Target, L-carnitine dehydrogenase from Alphaproteobacteria: MQIDAPLEIYSATVRPEWIDYNGHMNVAYYLMAADHAMDAFGSLIGIGESYTQATNKSTFALDTRIVYLRELVSDAPFRVTAQLVAFDAKRMHVCLHLLHGEEGWISALSEWVLVHVDLGARRSESMPDETLAKLRDIMAAHEGLGRHQALARPFGLLGDSK

Starting minibinder: RSLLDIMQDVIAQFQEPGLVIDTSKSEPRLFFEDGALVIEFDATWPDSRGRPRRVRMRIIVERMEDGKVRELAITYLDR

Folding the sequences together gives this model.
Amino acid sequence: MQIDAPLEIYSATVRPEWIDYNGHMNVAYYLMAADHAMDAFGSLIGIGESYTQATNKSTFALDTRIVYLRELVSDAPFRVTAQLVAFDAKRMHVCLHLLHGEEGWISALSEWVLVHVDLGARRSESMPDETLAKLRDIMAAHEGLGRHQALARPFGLLGDSK
Amino acid sequence: RSLLDIMQDVIAQFQEPGLVIDTSKSEPRLFFEDGALVIEFDATWPDSRGRPRRVRMRIIVERMEDGKVRELAITYLDR
């Protein structure tokens, strides 16, 4: 199976209600868009909504950083790409680029550390073996990707090895 | 342009997509740490599937330019 590098995992259009008083996309709606992208990523690796419904297990964000480079305006198309940066048995570090959907420039960069949790027990636990196998395949496909210079500061599994 | 105004603006922007601040145990806090403005509060935030998550959010405003936020860091603590 061909794995895109980076993954093209989400797209939408900036809605008018997402616009702040300056006519630009609200800083928190960038995080909402990124959260939708992370849900799509979860589905791709077999731990999305149907998995949660069947098992009562999910992923939670532990840490996020977001860098705002160039504002989107109302009705702008956008797309989100995902790069798997690192993972272990319980956690994933994913870098997202939010791009203008037609013009291709990067509007925002975000990085997410997520942990797999049992919602009933309220404890972290290892991801399923099938999911870990998919993550290994994605990691192999993404190892050659570079990182944007605005992400030079240590973060997630690269900056905090514990 | 006051620090309180910045905090209120950041919080208001997060409330637009559905963040609900919980003041039952503590009020929002505003302080500096390592030269960065920190905003801390308890909240409920729906995930992309609409499931509420109760968290203590710690939002660090890492960089601003011309009154605009350019970089945020966010830590989510359960409980």
């Amino acid at each position: 199976m061909q794995i895109d590098a980076p993954l093209e995992i989400y797209s939408a259009t900036v809605r008018p209600e997402w616009i702040d008083y300056n006519g630009h996309m609200n800083v928190a709606y960038y995080l909402m868009a990124a959260d939708h992208a992370m849900d799509a990523f979860g589905s791709l690796i077999g731990i999305g909504e149907s998995y949660t419904q069947a098992t009562n297990k999910s992923t939670f964000a532990l840490d996020t950083r977001i860098v705002y480079l160039r504002e989107l305006v109302s009705d702008a198309p956008f797309r989100v790409t995902a790069q798997l940066v690192a993972f272990d048995a319980k956690r994933m570090h994913v870098c997202l680029h939010l791009l203008h959907g037609e013009e291709g420039w990067i509007s925002a960069l975000s990085e997410w550390v997520l942990v797999h949790v049992d919602l009933g027990a309220r404890r972290s636990e290892s991801m399923p073996d099938e999911t870990l196998a998919k993550l290994r395949d994605i990691m192999a496909a993404h190892e050659g990707l570079g990182r944007h210079q605005a992400l030079a500061r240590p973060f997630g599994l690269l900056g905090d090895s514990k | 342009r006051s620090l309180l105004d910045i905090m209120q603006d950041v919080i208001a922007q997060f409330q637009e997509p559905g963040l609900v601040i919980d003041t039952s145990k503590s009020e929002p806090r505003l302080f500096f740490e390592d030269g960065a403005l920190v905003i801390e509060f308890d909240a409920t935030w729906p995930d992309s599937r609409g499931r509420p998550r109760r968290v203590r959010m710690r939002i660090i405003v890492e960089r601003m330019e011309d009154g605009k936020v350019r970089e945020l860091a966010i830590t989510y603590l359960d409980r």

All structures and effects on binding described here were computed predictions rather than measurements.

## Candidate 1

The first edits were F14→L + W45→Y. In the binder's helix, F14 rested against target A28 and L31, while W45 in strand 2 had no stable contact. With these swapped in, the design ended up a weaker predicted binder than the starting template. L14 reached only A28, suggesting that the larger ring covered this hydrophobic patch better, although W45→Y may have contributed.

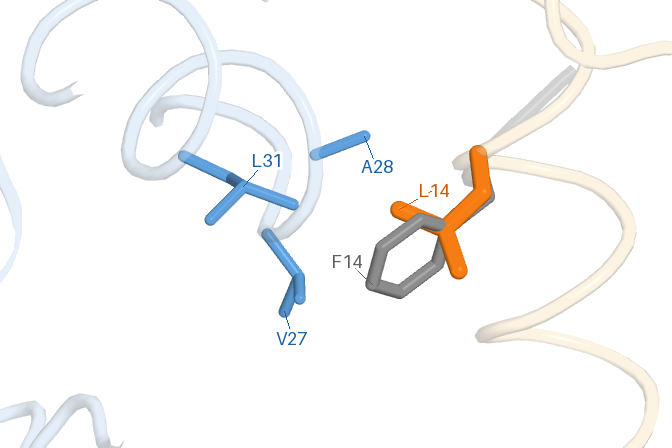
F14→L near target V27, A28 and L31, with the old side chain gray, the new one orange and target residues blue. In every panel, a dashed line is a polar contact in that particular model; the text follows the consensus of the predictions, so the two can differ.

## Candidate 2

Q13→Y + E71→I altered the binder's helix and strand 4. Q13 had hydrogen-bonded to target N26 and V27, while binder E71 touched target V67 and paired with R153. In a phrase, the prediction was far worse. The binder could not be placed reliably, leaving each edit's role unclear.

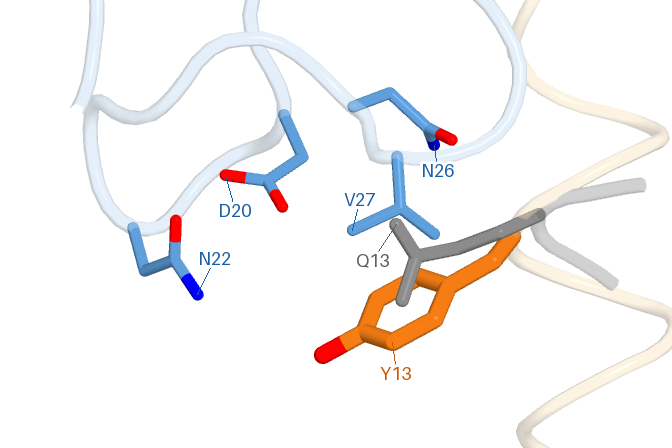
Q13→Y near target D20, N22, N26 and V27.

## Candidate 3

S48→K + I74→Y replaced a loop serine beside target D35 and H36, and a strand 4 isoleucine that touched target L31 and shared a backbone hydrogen bond with T64. The binder's modelled hold loosened greatly. K48 formed salt bridges with target D35 and D39, and Y74 kept the old contacts, so the contacts offered little explanation. Added bulk may have been responsible.

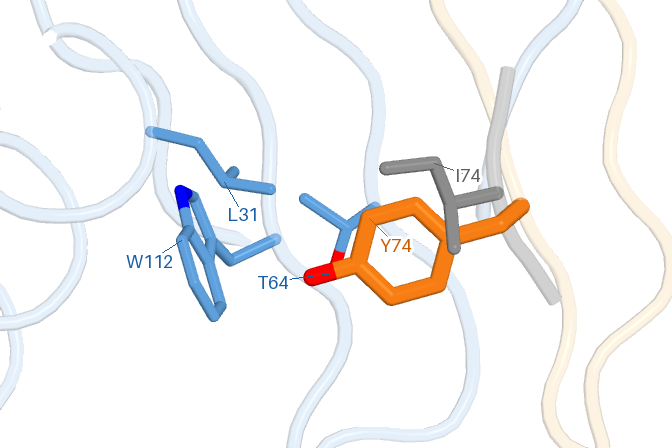
I74→Y near target L31, T64 and W112.

## Candidate 4

R70→F + I74→H changed the same isoleucine and, further along strand 4, an arginine that bonded to the backbone of target Y68 and paired with target E71. Against the template, this variant lost heavily on predicted affinity. No dependable placement emerged; removing a salt bridge or putting a polar ring beside target L31 could each have hurt.

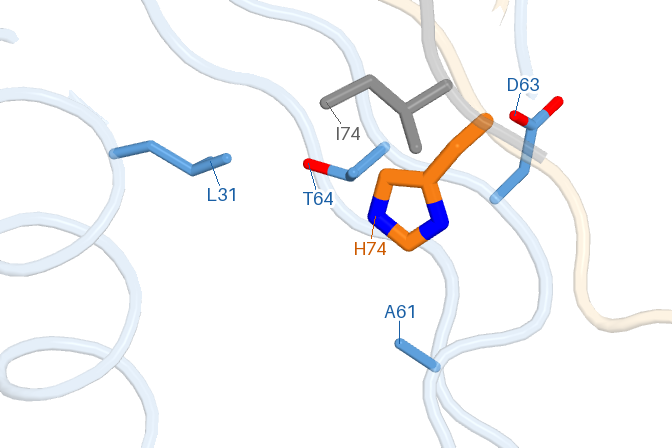
I74→H near target L31, A61, D63 and T64.

## Candidate 5

A73→P replaced a strand 4 alanine that only grazed target T64 and R65. In the prediction, this variant bound far less strongly than the template. Its position on the target was uncertain. Proline lacks an amide hydrogen and constrains the backbone, so it probably distorted the strand that paired with the target.

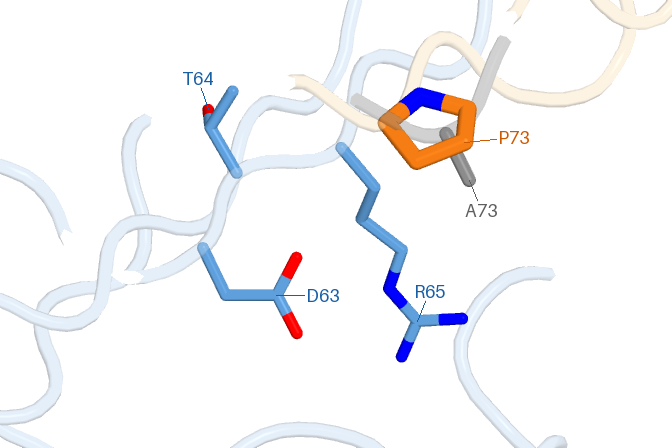
A73→P near target D63, T64 and R65.

## Candidate 6

S48→A + D66→N edited two binder loops. S48 had contacted target D35 and H36, whereas D66 had no lasting partner. Introducing the pair raised predicted binding, and this candidate became the template.

A48 made backbone hydrogen bonds with target D35 and H36 and nestled against D39. Binder W45 and P46 now reached target M32, and binder E71 gained a salt bridge to target R65, though binder R53 lost its contacts. The small alanine plausibly let the loop settle closer, but neither edit was tested alone.

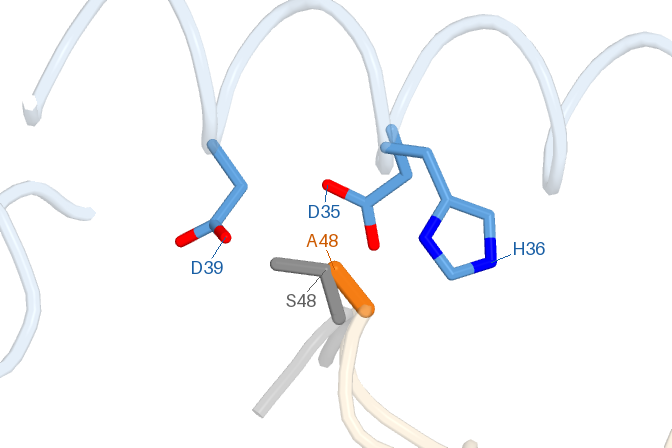
S48→A near target D35, H36 and D39.

## Candidate 7

E62→F replaced a strand 3 glutamate that formed a salt bridge with target R153. The swap left a weaker predicted binder. F62 lay against R153, while binder P17, W45 and P46 all lost target M32. Accommodating the ring may have disturbed packing elsewhere.

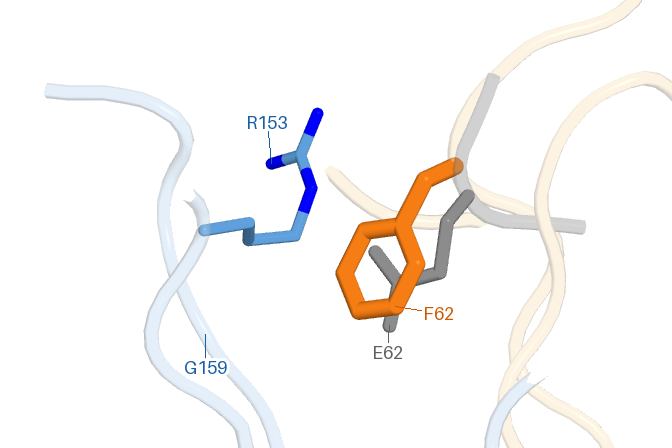
E62→F near target R153 and G159.

## Candidate 8

P17→R changed a helix residue that sat against target A28, Y29 and M32. In a word, the prediction was worse. R17 kept all three neighbours, but binder W45 and P46 lost M32, and Q13 lost its hydrogen bond to target N26. A long, charged side chain probably suited this snug, largely nonpolar site poorly.

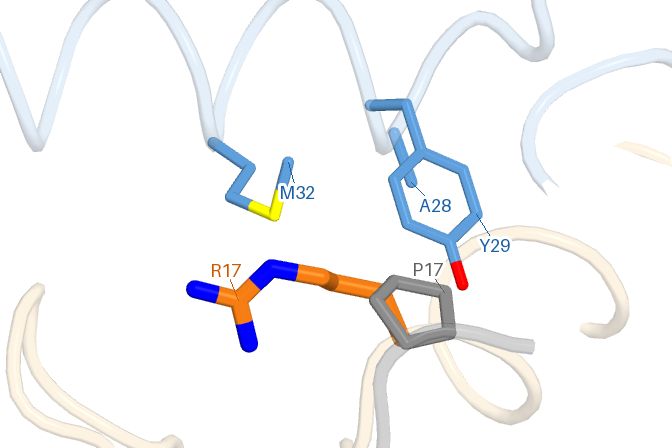
P17→R near target A28, Y29 and M32.

## Candidate 9

W45→L + A48→H replaced the tryptophan now lying on target L31 and M32, and the alanine beside target D35, H36 and D39. The computed hold on the target loosened. Neither new residue kept a stable contact, and the binder's helix lost several. Leucine may have been too short, histidine too large, or both.

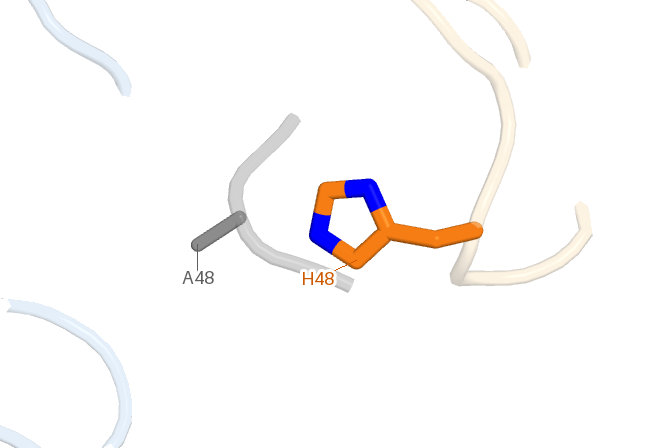
A48→H, with the old binder laid onto the new pose and no target residue close enough to draw.

## Candidate 10

R53→E + L72→D introduced two acids. R53 in strand 3 had no persistent contact, but L72 in strand 4 touched target V27 and Y68 and paired with the backbone of I66. The variant lost to the template on predicted affinity by a wide margin. No reliable complex emerged, possibly because aspartate put a charge into a hydrophobic site, though R53→E could have shared the blame.

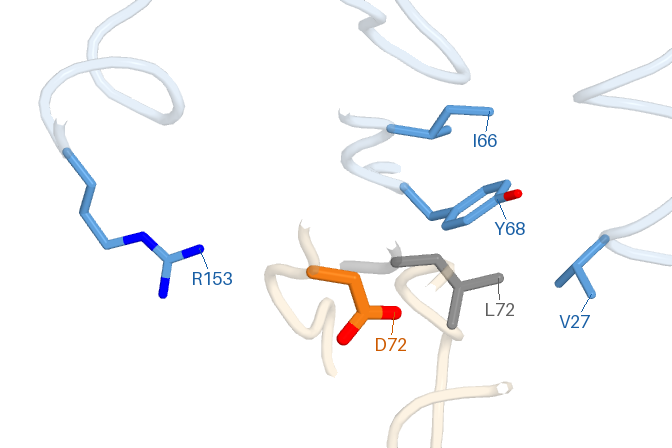
L72→D near target V27, I66, Y68 and R153.

## Candidate 11

E16→F + R63→F changed a helix residue that brushed target N26 and Y29, and a strand 3 residue that skimmed target V67. This variant was predicted to bind much less strongly. The binder shifted, neither ring found a steady partner, and Q13 lost its hydrogen bonds to target N26 and V27. The contacts did not reveal what caused the shift.

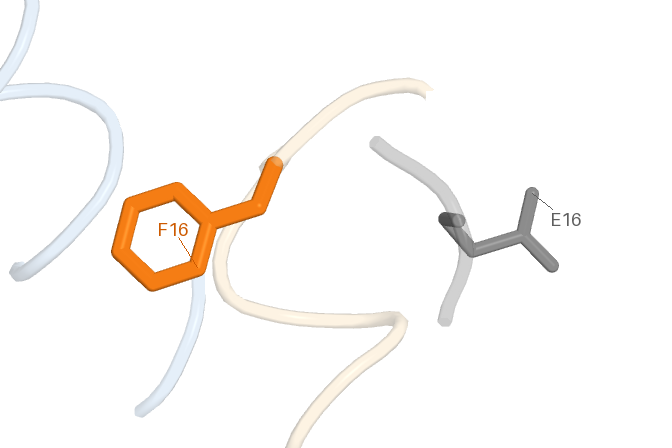
E16→F, with the old binder laid onto the new pose and no target residue within drawing range.

## Candidate 12

I74→L replaced the strand 4 isoleucine, which lay against target L31 and T64, with its isomer. Introducing it lowered computed binding. L74 retained the backbone bond to T64 but no longer reached L31. Isoleucine branches at its β-carbon, a shape that favors strands, and losing that feature may have mattered.

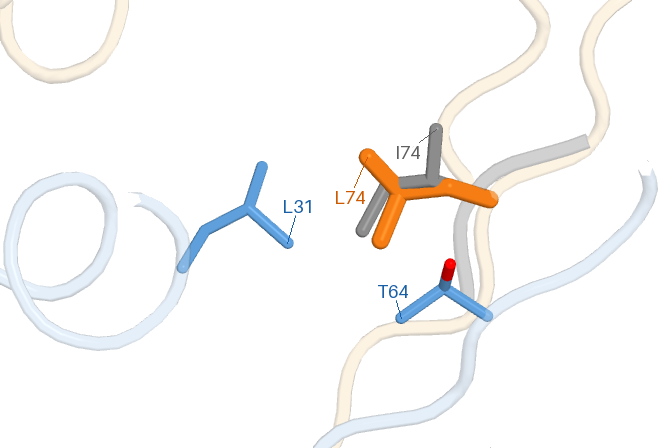
I74→L near target L31 and T64.

## Candidate 13

E62→L again removed the strand 3 glutamate paired with target R153. After the swap, predicted binding ended up much like that of the template, which was retained. L62 made no consistent contact. The salt bridge therefore seemed dispensable, and the earlier loss with phenylalanine more likely reflected its ring.

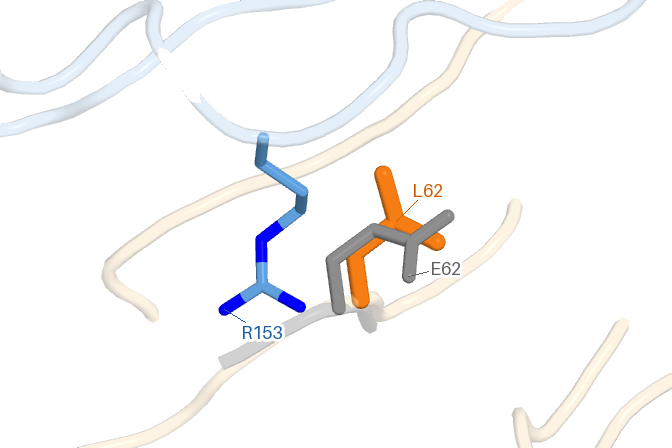
E62→L near target R153.

## Candidate 14

A48→L + R70→V changed the loop alanine beside target D35, H36 and D39, and the strand 4 arginine paired with target E71. Summed up briefly, the prediction was much worse. L48 touched the same residues without alanine's backbone hydrogen bonds, while V70 kept its backbone bond to target Y68 but lost the salt bridge. Either loop crowding or the missing charge could have been responsible.

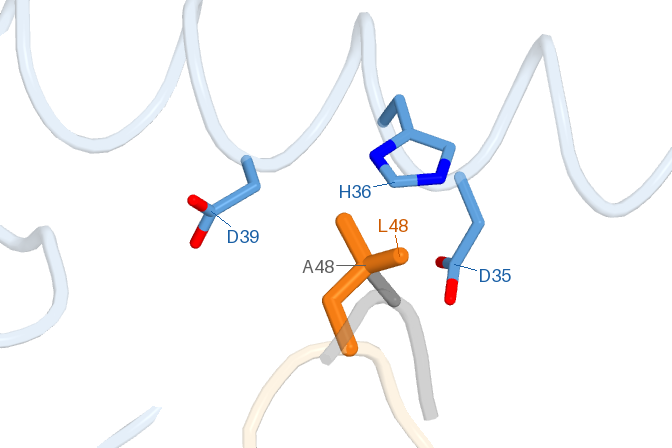
A48→L near target D35, H36 and D39.

## Candidate 15

P17→A replaced the helix proline that touched target A28, Y29 and M32. The binder's predicted hold tightened, and this candidate became the template. A17 touched only Y29, so added contacts could not explain the gain. Alanine may have suited the helical backbone better while avoiding the bulk of arginine.

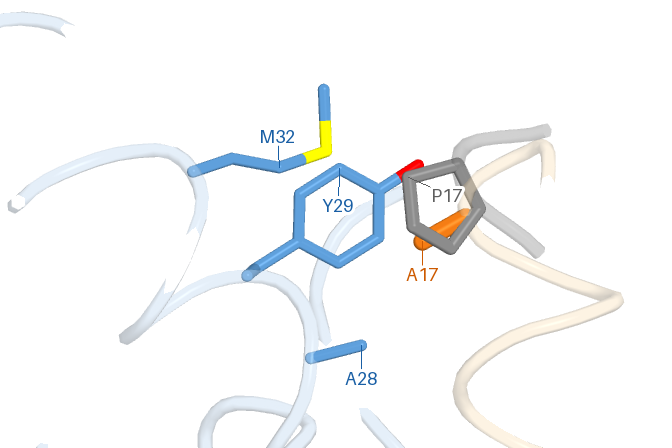
P17→A near target A28, Y29 and M32.

## Candidate 16

I74→V + Y76→F trimmed two strand 4 residues. I74 had contacted target L31 and T64, and Y76 target A61 and L62. The variant roughly tied with the template on predicted affinity and was not carried forward. Both positions kept their backbone pairing, and F76 still touched A61. Valine lost L31 just as leucine had, suggesting that β-branching mattered more than that contact, although the second edit clouded the comparison.

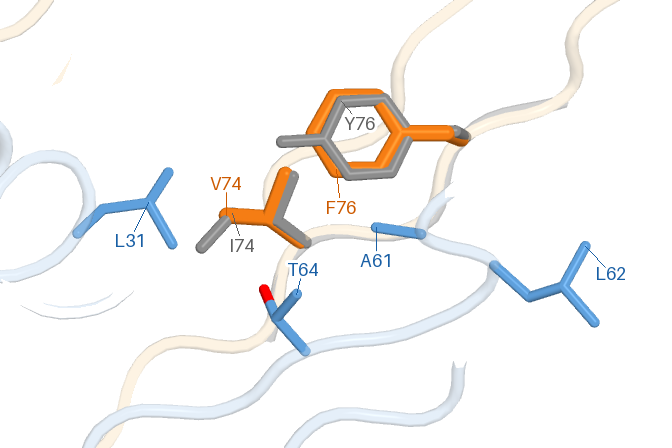
I74→V + Y76→F near target L31, A61, L62 and T64.

## The resulting design

The best design carried P17→A + S48→A + D66→N and was predicted to bind far better than the start, with a confidently modelled interface.

Final sequence: RSLLDIMQDVIAQFQEAGLVIDTSKSEPRLFFEDGALVIEFDATWPDARGRPRRVRMRIIVERMENGKVRELAITYLDR

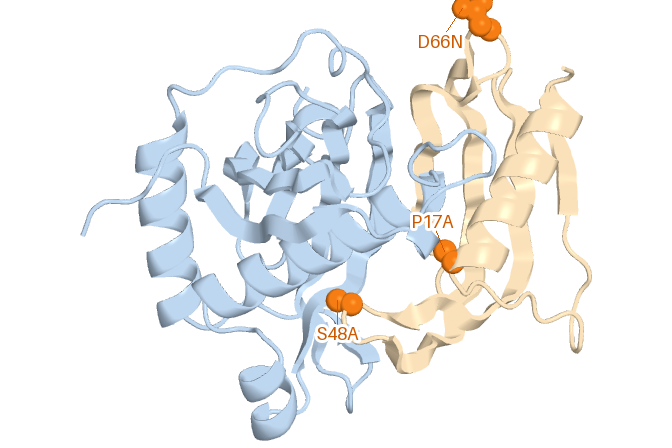
The final complex, with the target pale blue, the binder pale orange and the side chains changed from the start as orange spheres.

The predictions favored a binder whose strand 4 paired, through the backbone at 70, 72, 74 and 76, with target Y68, I66, T64 and L62. Preferred side chains there were a positive one at 70 facing target E71, a hydrophobic one at 72, a β-branched one at 74 and an aromatic one at 76. Binder Q13 supplied hydrogen bonds to target N26 and V27, while the rings of F14 and W45 covered target A28, L31 and M32. Alanine fared best at binder positions 17 and 48, and the charge at 62 appeared optional.

The predictions disfavored proline within strand 4, bulk at 17 or 48, charge at 72, leucine or rings at 74, and phenylalanine at 62 or at 16 and 63 together. The lessons at 17, 62, 73 and 74 drew on single edits, while the others rested on paired edits and were less certain.